Side-chain replacements in a minibinder against a Pseudomonadota cold-shock protein

The target was a protein from Pseudomonadota annotated as a cold-shock DNA-binding protein, and the sequence used may be one domain of it. The site lay across two of its helices and the loops leading into them.

Target sequence: MKLPLEVTFRDTEYSPAVEENIKEQADKLHQFYEEIIRCHVIVEKGDKHHNQGNIYHVRIDLTIPGKELVVSREPEKNHAHEDVYIAIRDSFRAMRRQLEEYIRRQRDQGKHDKASFENESDLL

Starting 68-residue minibinder: SLLERLRRLLERLARAAGLEEARRIFLEFARVFLDYYDNEARDPAARREAFRIRREADREYDRVARAQ

On the target, one side of the site ran from Tyr14 and Ser15 into a helix carrying Pro16, Ala17, Glu20 and Glu24. The other ran from Asp83 into a helix carrying Tyr85, Ile86, Arg89 and Arg93. The binder faced this surface with its second and third helices. All structures and binding changes here came from computer prediction, and none was measured at the bench. Each mutant was made from the best design so far, called the baseline, and compared with it. Replacements always refer to the binder.

Leu27His + Phe33Asn made predicted binding much weaker. Both positions were on the binder's second helix, where Leu27 had rested against the target's Glu20 and Glu24, and Phe33 against its Asp83. The mutant could not be placed reliably on the target, so its contacts were unknown. Trading hydrophobic side chains for polar ones probably removed useful packing, although the pair did not show which mattered more.

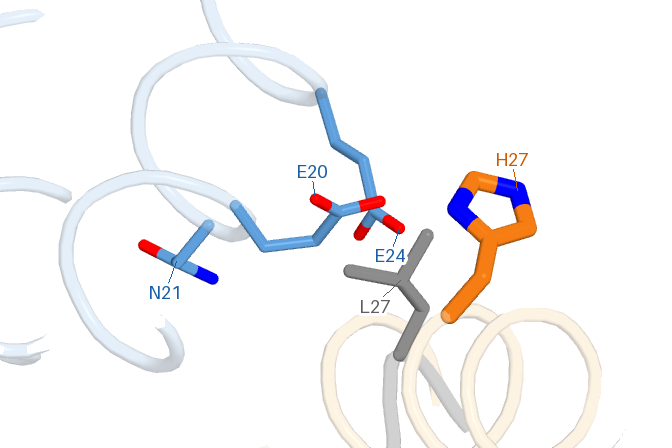
Leu27His beside the target's Glu20, Asn21 and Glu24, with the old side chain in gray, the new one in orange and target residues in blue. Throughout, dashed lines are the polar contacts of just the one model drawn; only those that persist from model to model count as bonds in the text.

Phe26Lys + Asp62Tyr was a far poorer predicted binder. Phe26, on the second helix, had lain against the target's Ala17 and Tyr85. Asp62, on the third, had touched the target's Pro16 and hydrogen-bonded to Ser15 and the Ala17 backbone. The model found no dependable arrangement for the mutant. Either a charge on a hydrophobic patch or a bulky ring in place of a compact hydrogen-bond acceptor could have been responsible.

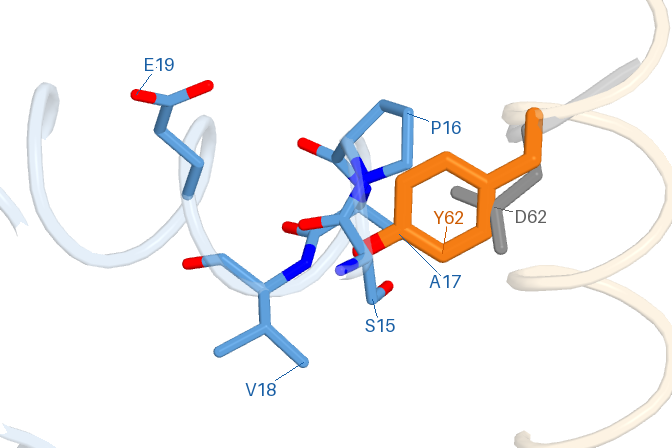
Asp62Tyr laid onto the baseline's pose, with target residues Ser15 through Glu19.

Phe33Met underperformed the baseline in silico. The phenylalanine ring had packed against the target's Asp83, whereas methionine only grazed it. Hydrophobic character alone was evidently not enough here, perhaps because a flexible chain covered that loop less well than a broad, rigid ring.

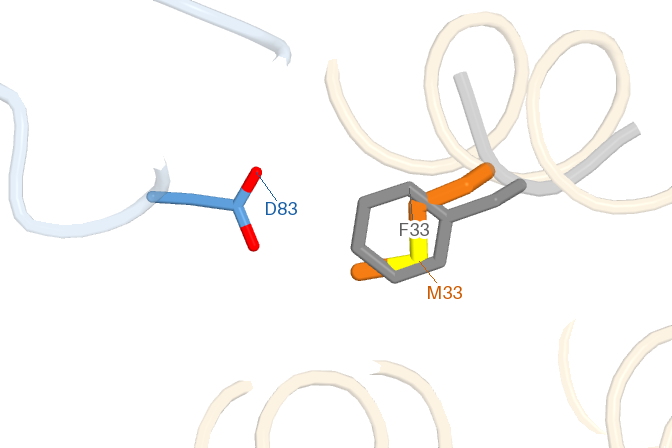
Phe33Met next to the target's Asp83.

With Tyr37Asn + Tyr61Asp, predicted binding fell steeply. Tyr37, on the binder's second helix, had leaned on the target's Ile86. Tyr61, on the third, had spanned the target's Pro16, Ala17 and Glu20 and hydrogen-bonded to that glutamate. No trustworthy complex emerged. Both replacements removed aromatic surface, and Asp61 would also have brought a negative charge near Glu20, but their effects could not be separated.

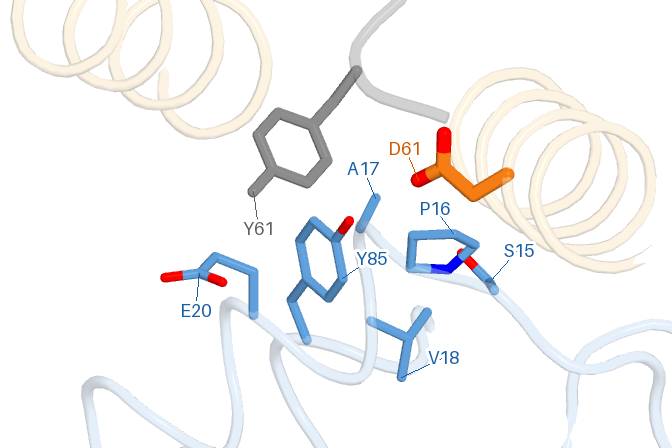
Tyr61Asp laid onto the baseline's pose, with target residues including Pro16, Ala17, Glu20 and Tyr85.

Phe33Asp underperformed badly in silico. The binder's ring against the target's Asp83 gave way to a short carboxylate, and the binding geometry became uncertain. Lost packing, compounded by repulsion between like charges, was a plausible explanation.

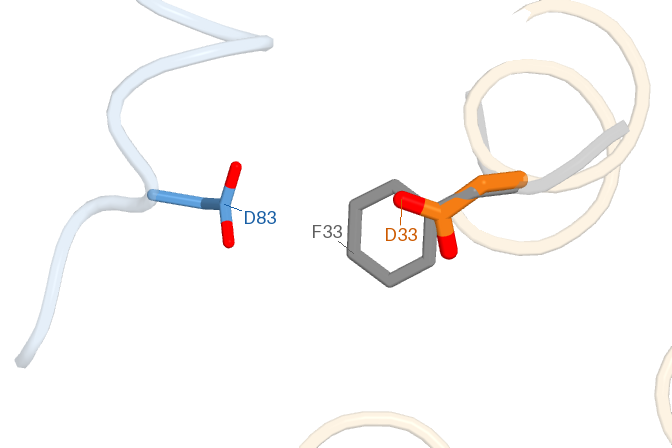
Phe33Asp laid onto the baseline's pose, near the target's Asp83.

Tyr61Ile also gave much weaker predicted binding, with no reliable placement on the target. Isoleucine was still hydrophobic, but it lacked both the flat ring that had covered the target's Pro16, Ala17 and Glu20 and the hydroxyl that had bonded to Glu20. This single replacement suggested that the position needed tyrosine's shape, its polar tip, or both.

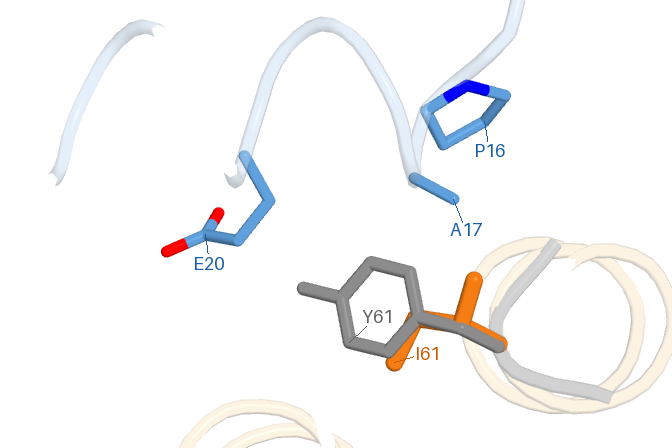
Tyr61Ile laid onto the baseline's pose, facing the target's Pro16, Ala17 and Glu20.

Phe51Tyr was a poorer predicted binder than the baseline. At this position on the third helix, both rings packed against the target's Asp83, so the contacts did not explain the decline. The added hydroxyl found no hydrogen-bond partner on the target.

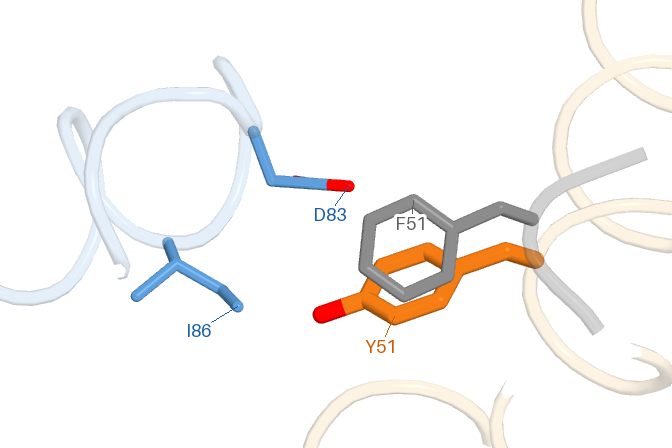
Phe51Tyr with the target's Asp83 and Ile86.

Phe33Asn on its own weakened predicted binding sharply. Asparagine formed a hydrogen bond to the target's Asp83, but the old ring's packing was gone, and the binder's Phe51 lost its contact with Asp83 as well. The new bond apparently could not pay for that lost surface. This replacement might also have accounted for the earlier result with Leu27His + Phe33Asn, leaving the effect of histidine unknown.

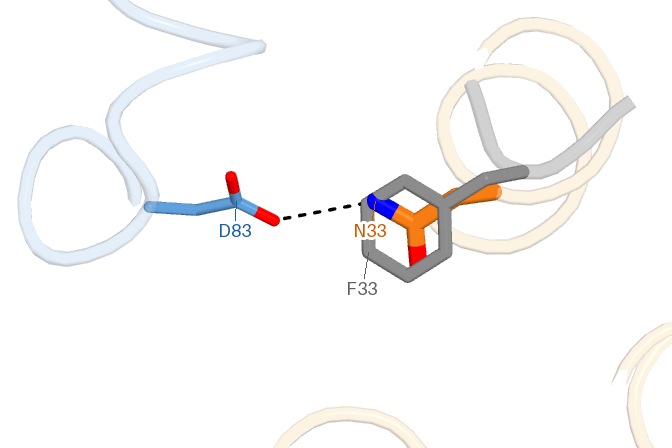
Phe33Asn beside the target's Asp83.

For Phe26Asn + Arg54Lys, predicted binding was weaker. Lys54, on the third helix, kept arginine's salt bridge to the target's Asp83 and its packing against Asp83 and Tyr85. Asn26 merely brushed the target's Ala17, Glu20 and Tyr85, where phenylalanine had sat firmly on Ala17 and Tyr85. Elsewhere the binder's Asp58 stopped packing on Tyr85, while its Ala30 reached that ring and its Phe51 reached the target's Glu82. The contacts pointed toward position 26 as the cause, without isolating it.

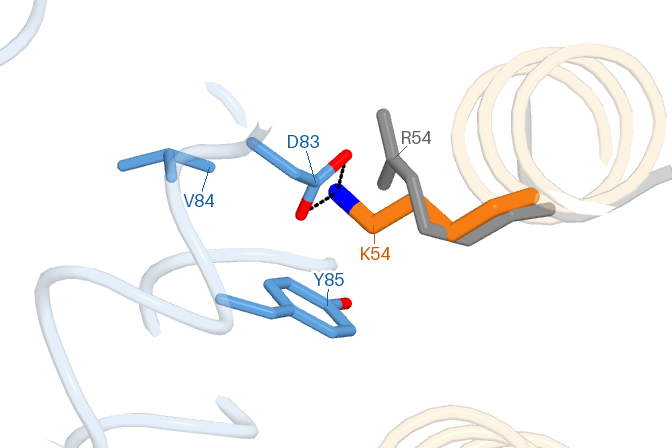
Arg54Lys with the target's Asp83, Val84 and Tyr85.

Phe51Met + Asp58Thr outperformed the baseline in silico. Both lay on the third helix. Met51 made only glancing contact with the target's Asp83, less than phenylalanine had. Thr58 kept the hydrogen bond to the target's Tyr85 but not aspartate's packing against Ala17 and Tyr85, and the binder's Phe33 gained contact with the target's Ile86. Keeping the hydrogen bond without a charge beside a nonpolar patch may have helped, as may the extra packing by Phe33, but neither replacement could be credited alone. Both were carried forward into the new baseline.

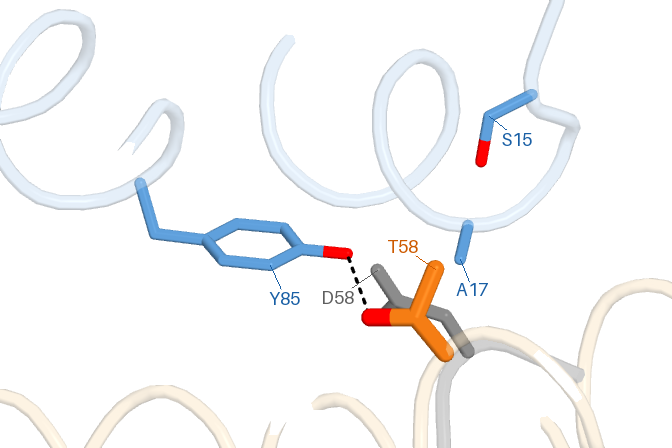
Asp58Thr among the target's Ser15, Ala17 and Tyr85.

Asp38Phe was a poorer predicted binder than this baseline. Asp38, on the second helix, had formed salt bridges with the target's Arg89 and Arg93, and phenylalanine exchanged them for packing against Ile86 and Arg89. The binder's Thr58 picked up the target's Ala17, while its Arg66 slipped off Pro16. This positively charged edge of the site seemed to favor an opposite charge over added hydrophobic surface.

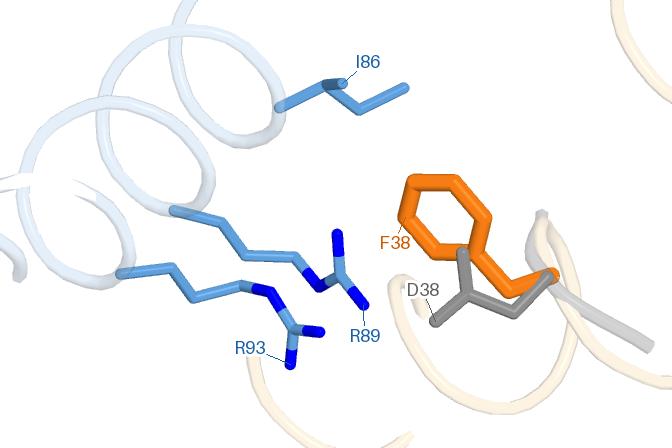
Asp38Phe with the target's Ile86, Arg89 and Arg93.

Asp62Thr left predicted binding much weaker, and the complex could not be modelled with confidence. The binder's Asp62 had nestled against the target's Ser15 and Pro16, hydrogen-bonding to Ser15 and the Ala17 backbone. Backbone NH groups in the first turn of a helix lack partners within that helix, and a carboxylate suits them well. Threonine's shorter, neutral side chain probably could not supply the same cap.

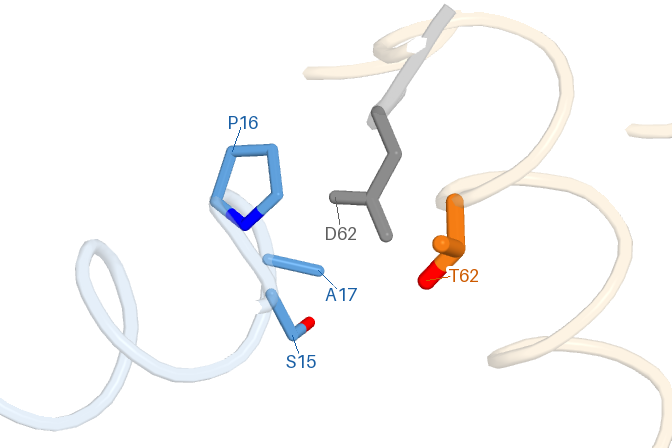
Asp62Thr beside the target's Ser15, Pro16 and Ala17.

Arg31His + Asp62Ile fell far short of the baseline in silico. Arg31, on the binder's second helix, had made a salt bridge with the target's Glu24, which a shorter and mostly neutral histidine was unlikely to keep. Isoleucine had no side-chain group to bond with the target's Ser15 or Ala17 backbone. The mutant's position on the target was unresolved. Given the threonine result, losing Asp62 may have been enough, so little could be concluded about Arg31.

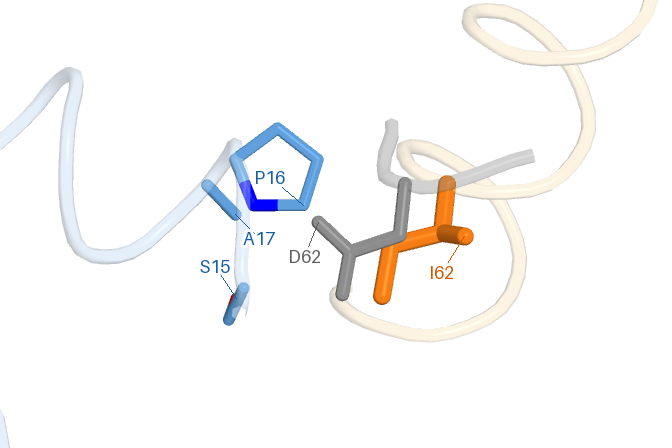
Asp62Ile facing the target's Ser15, Pro16 and Ala17.

Arg54Gln made predicted binding stronger. Arginine had packed against the target's Asp83 and Tyr85 and formed a salt bridge with Asp83. Glutamine stayed against Tyr85 and met Asp83 with a neutral hydrogen bond. A positive charge was therefore not required, and the shorter amide may have satisfied the aspartate at a lower cost in lost water and flexibility. Gln54 joined Met51 and Thr58 in the baseline.

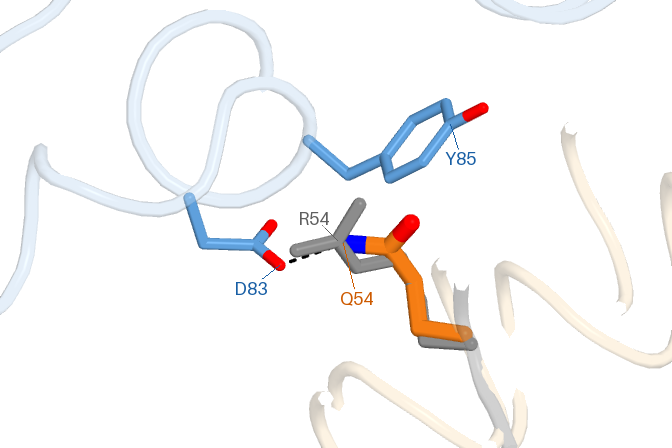
Arg54Gln with the target's Asp83 and Tyr85.

Gln54Phe was a much poorer predicted binder. The ring still packed against the target's Tyr85, but the hydrogen bond to Asp83 disappeared. Arginine, lysine and glutamine had all offered that carboxylate a polar partner, which suggested that packing on Tyr85 was only part of this position's role.

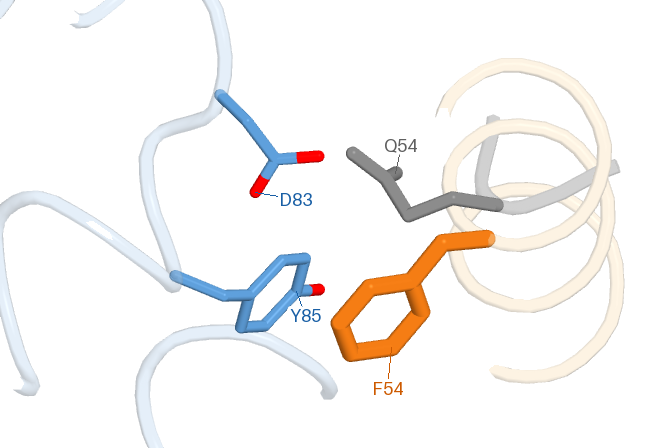
Gln54Phe next to the target's Asp83 and Tyr85.

Arg23Asn underperformed in silico. Arg23, on the binder's second helix, had lain along the target's Glu20 and formed a salt bridge with it, while asparagine scarcely reached it. The binder's Leu27 also came away from Glu20 and Glu24, and its Arg66 from the target's Pro16. Arginine's length and charge appeared to help hold this side of the interface together.

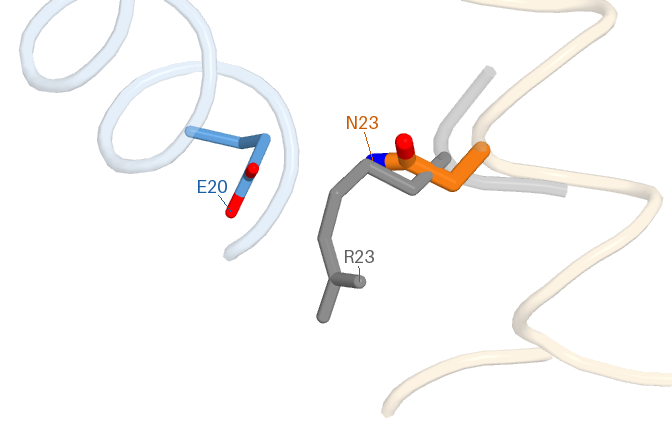
Arg23Asn near the target's Glu20.

Phe26Leu left predicted binding essentially unchanged. Leucine kept the contact with the target's Ala17 but not with Tyr85. The binder also lost the contacts of Leu27 with the target's Glu20 and of Arg66 with Pro16, along with the salt bridge from Asp38 to Arg93. The contacts did not explain why these losses cost so little, though a hydrophobic side chain over Ala17 may have been sufficient at position 26. The baseline kept phenylalanine.

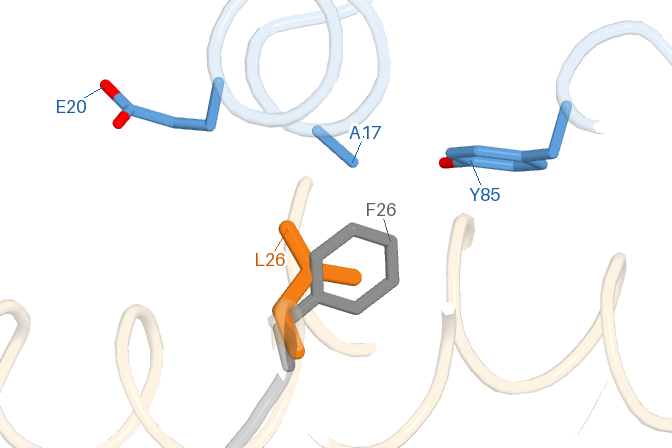
Phe26Leu with the target's Ala17, Glu20 and Tyr85.

Leu34Arg + Asp62Phe gave far weaker predicted binding and no convincing complex. Leu34, on the second helix, had packed against the target's Ile86 and Arg89, so arginine there would have faced a hydrophobic side chain and a like charge. Phenylalanine could not reproduce the hydrogen bonds of Asp62 to the target's Ser15 and Ala17. Either replacement could have done harm, and the cost of changing Leu34 remained unknown.

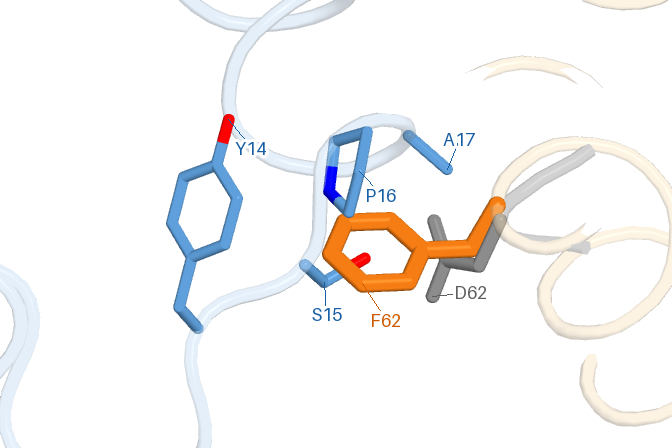
Asp62Phe laid onto the baseline's pose, with the target's Tyr14, Ser15, Pro16 and Ala17.

Tyr37Ile performed about as well as the baseline in silico. Isoleucine packed against the target's Ile86 as tyrosine had. The binder's Leu34 gained contact with the target's Tyr85, while its Phe33 lost contact with Ile86. Unlike position 61, this position seemed content with a nonaromatic hydrophobic side chain. The replacement was not carried forward.

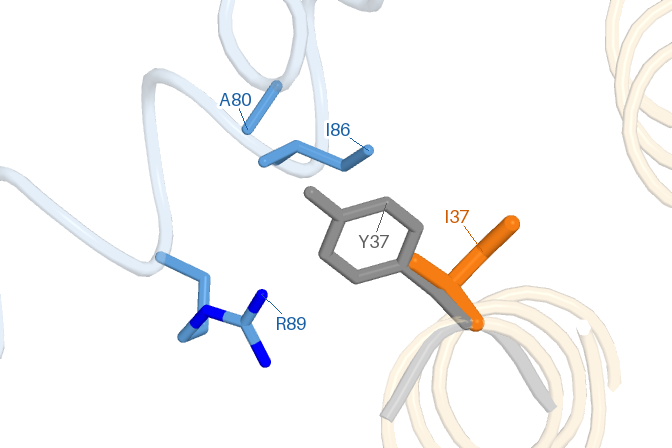
Tyr37Ile with the target's Ala80, Ile86 and Arg89.

The best design overall carried Phe51Met + Arg54Gln + Asp58Thr, all on the third helix. It was a far better predicted binder than the starting design, and its interface was modelled with confidence.

Final sequence: SLLERLRRLLERLARAAGLEEARRIFLEFARVFLDYYDNEARDPAARREAMRIQREATREYDRVARAQ

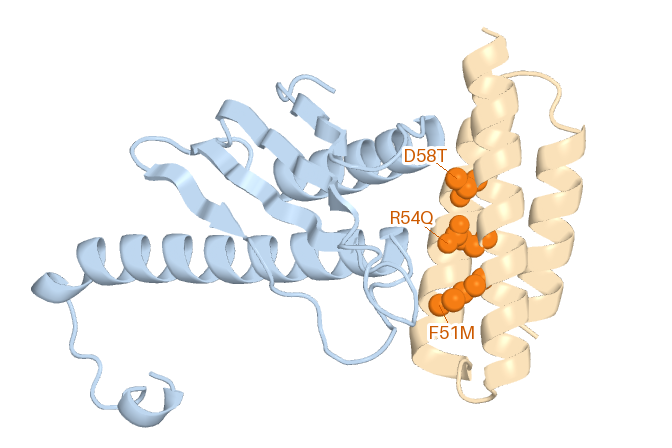
The whole final complex, with the target in pale blue, the binder in pale orange and the side chains that differ from the start as orange spheres.

At the start of the target's Pro16 helix, the predictions favored the binder's Asp62, hydrogen-bonded to Ser15 and the Ala17 backbone, and its Tyr61, spread over Pro16, Ala17 and Glu20. Every mutant that changed either was a much poorer predicted binder. The Tyr61 hydrogen bond was absent from the final model, so the ring may have mattered more than the hydroxyl. A long, positive side chain was favored at binder position 23, opposite the target's Glu20, and a hydrophobic one, phenylalanine or leucine, at position 26 over Ala17.

Around the target's Asp83, Tyr85 and Ile86, the predictions favored phenylalanine at binder position 33, a neutral hydrogen-bond donor such as glutamine at 54, and a hydrophobic residue, tyrosine or isoleucine, at 37. Met51 and Thr58 were supported only as a pair. Opposite the target's Arg89 and Arg93, the acidic Asp38 was preferred. The binder's Leu27, Leu34, Ala65 and Arg66 completed the interface but were never tested alone.

The predictions argued against small polar or acidic residues at binder position 33, and to a lesser degree methionine. They also disfavored tyrosine at 51, a short neutral side chain at 23, and phenylalanine at 38 or 54, where it gave up a polar interaction with a charged target residue.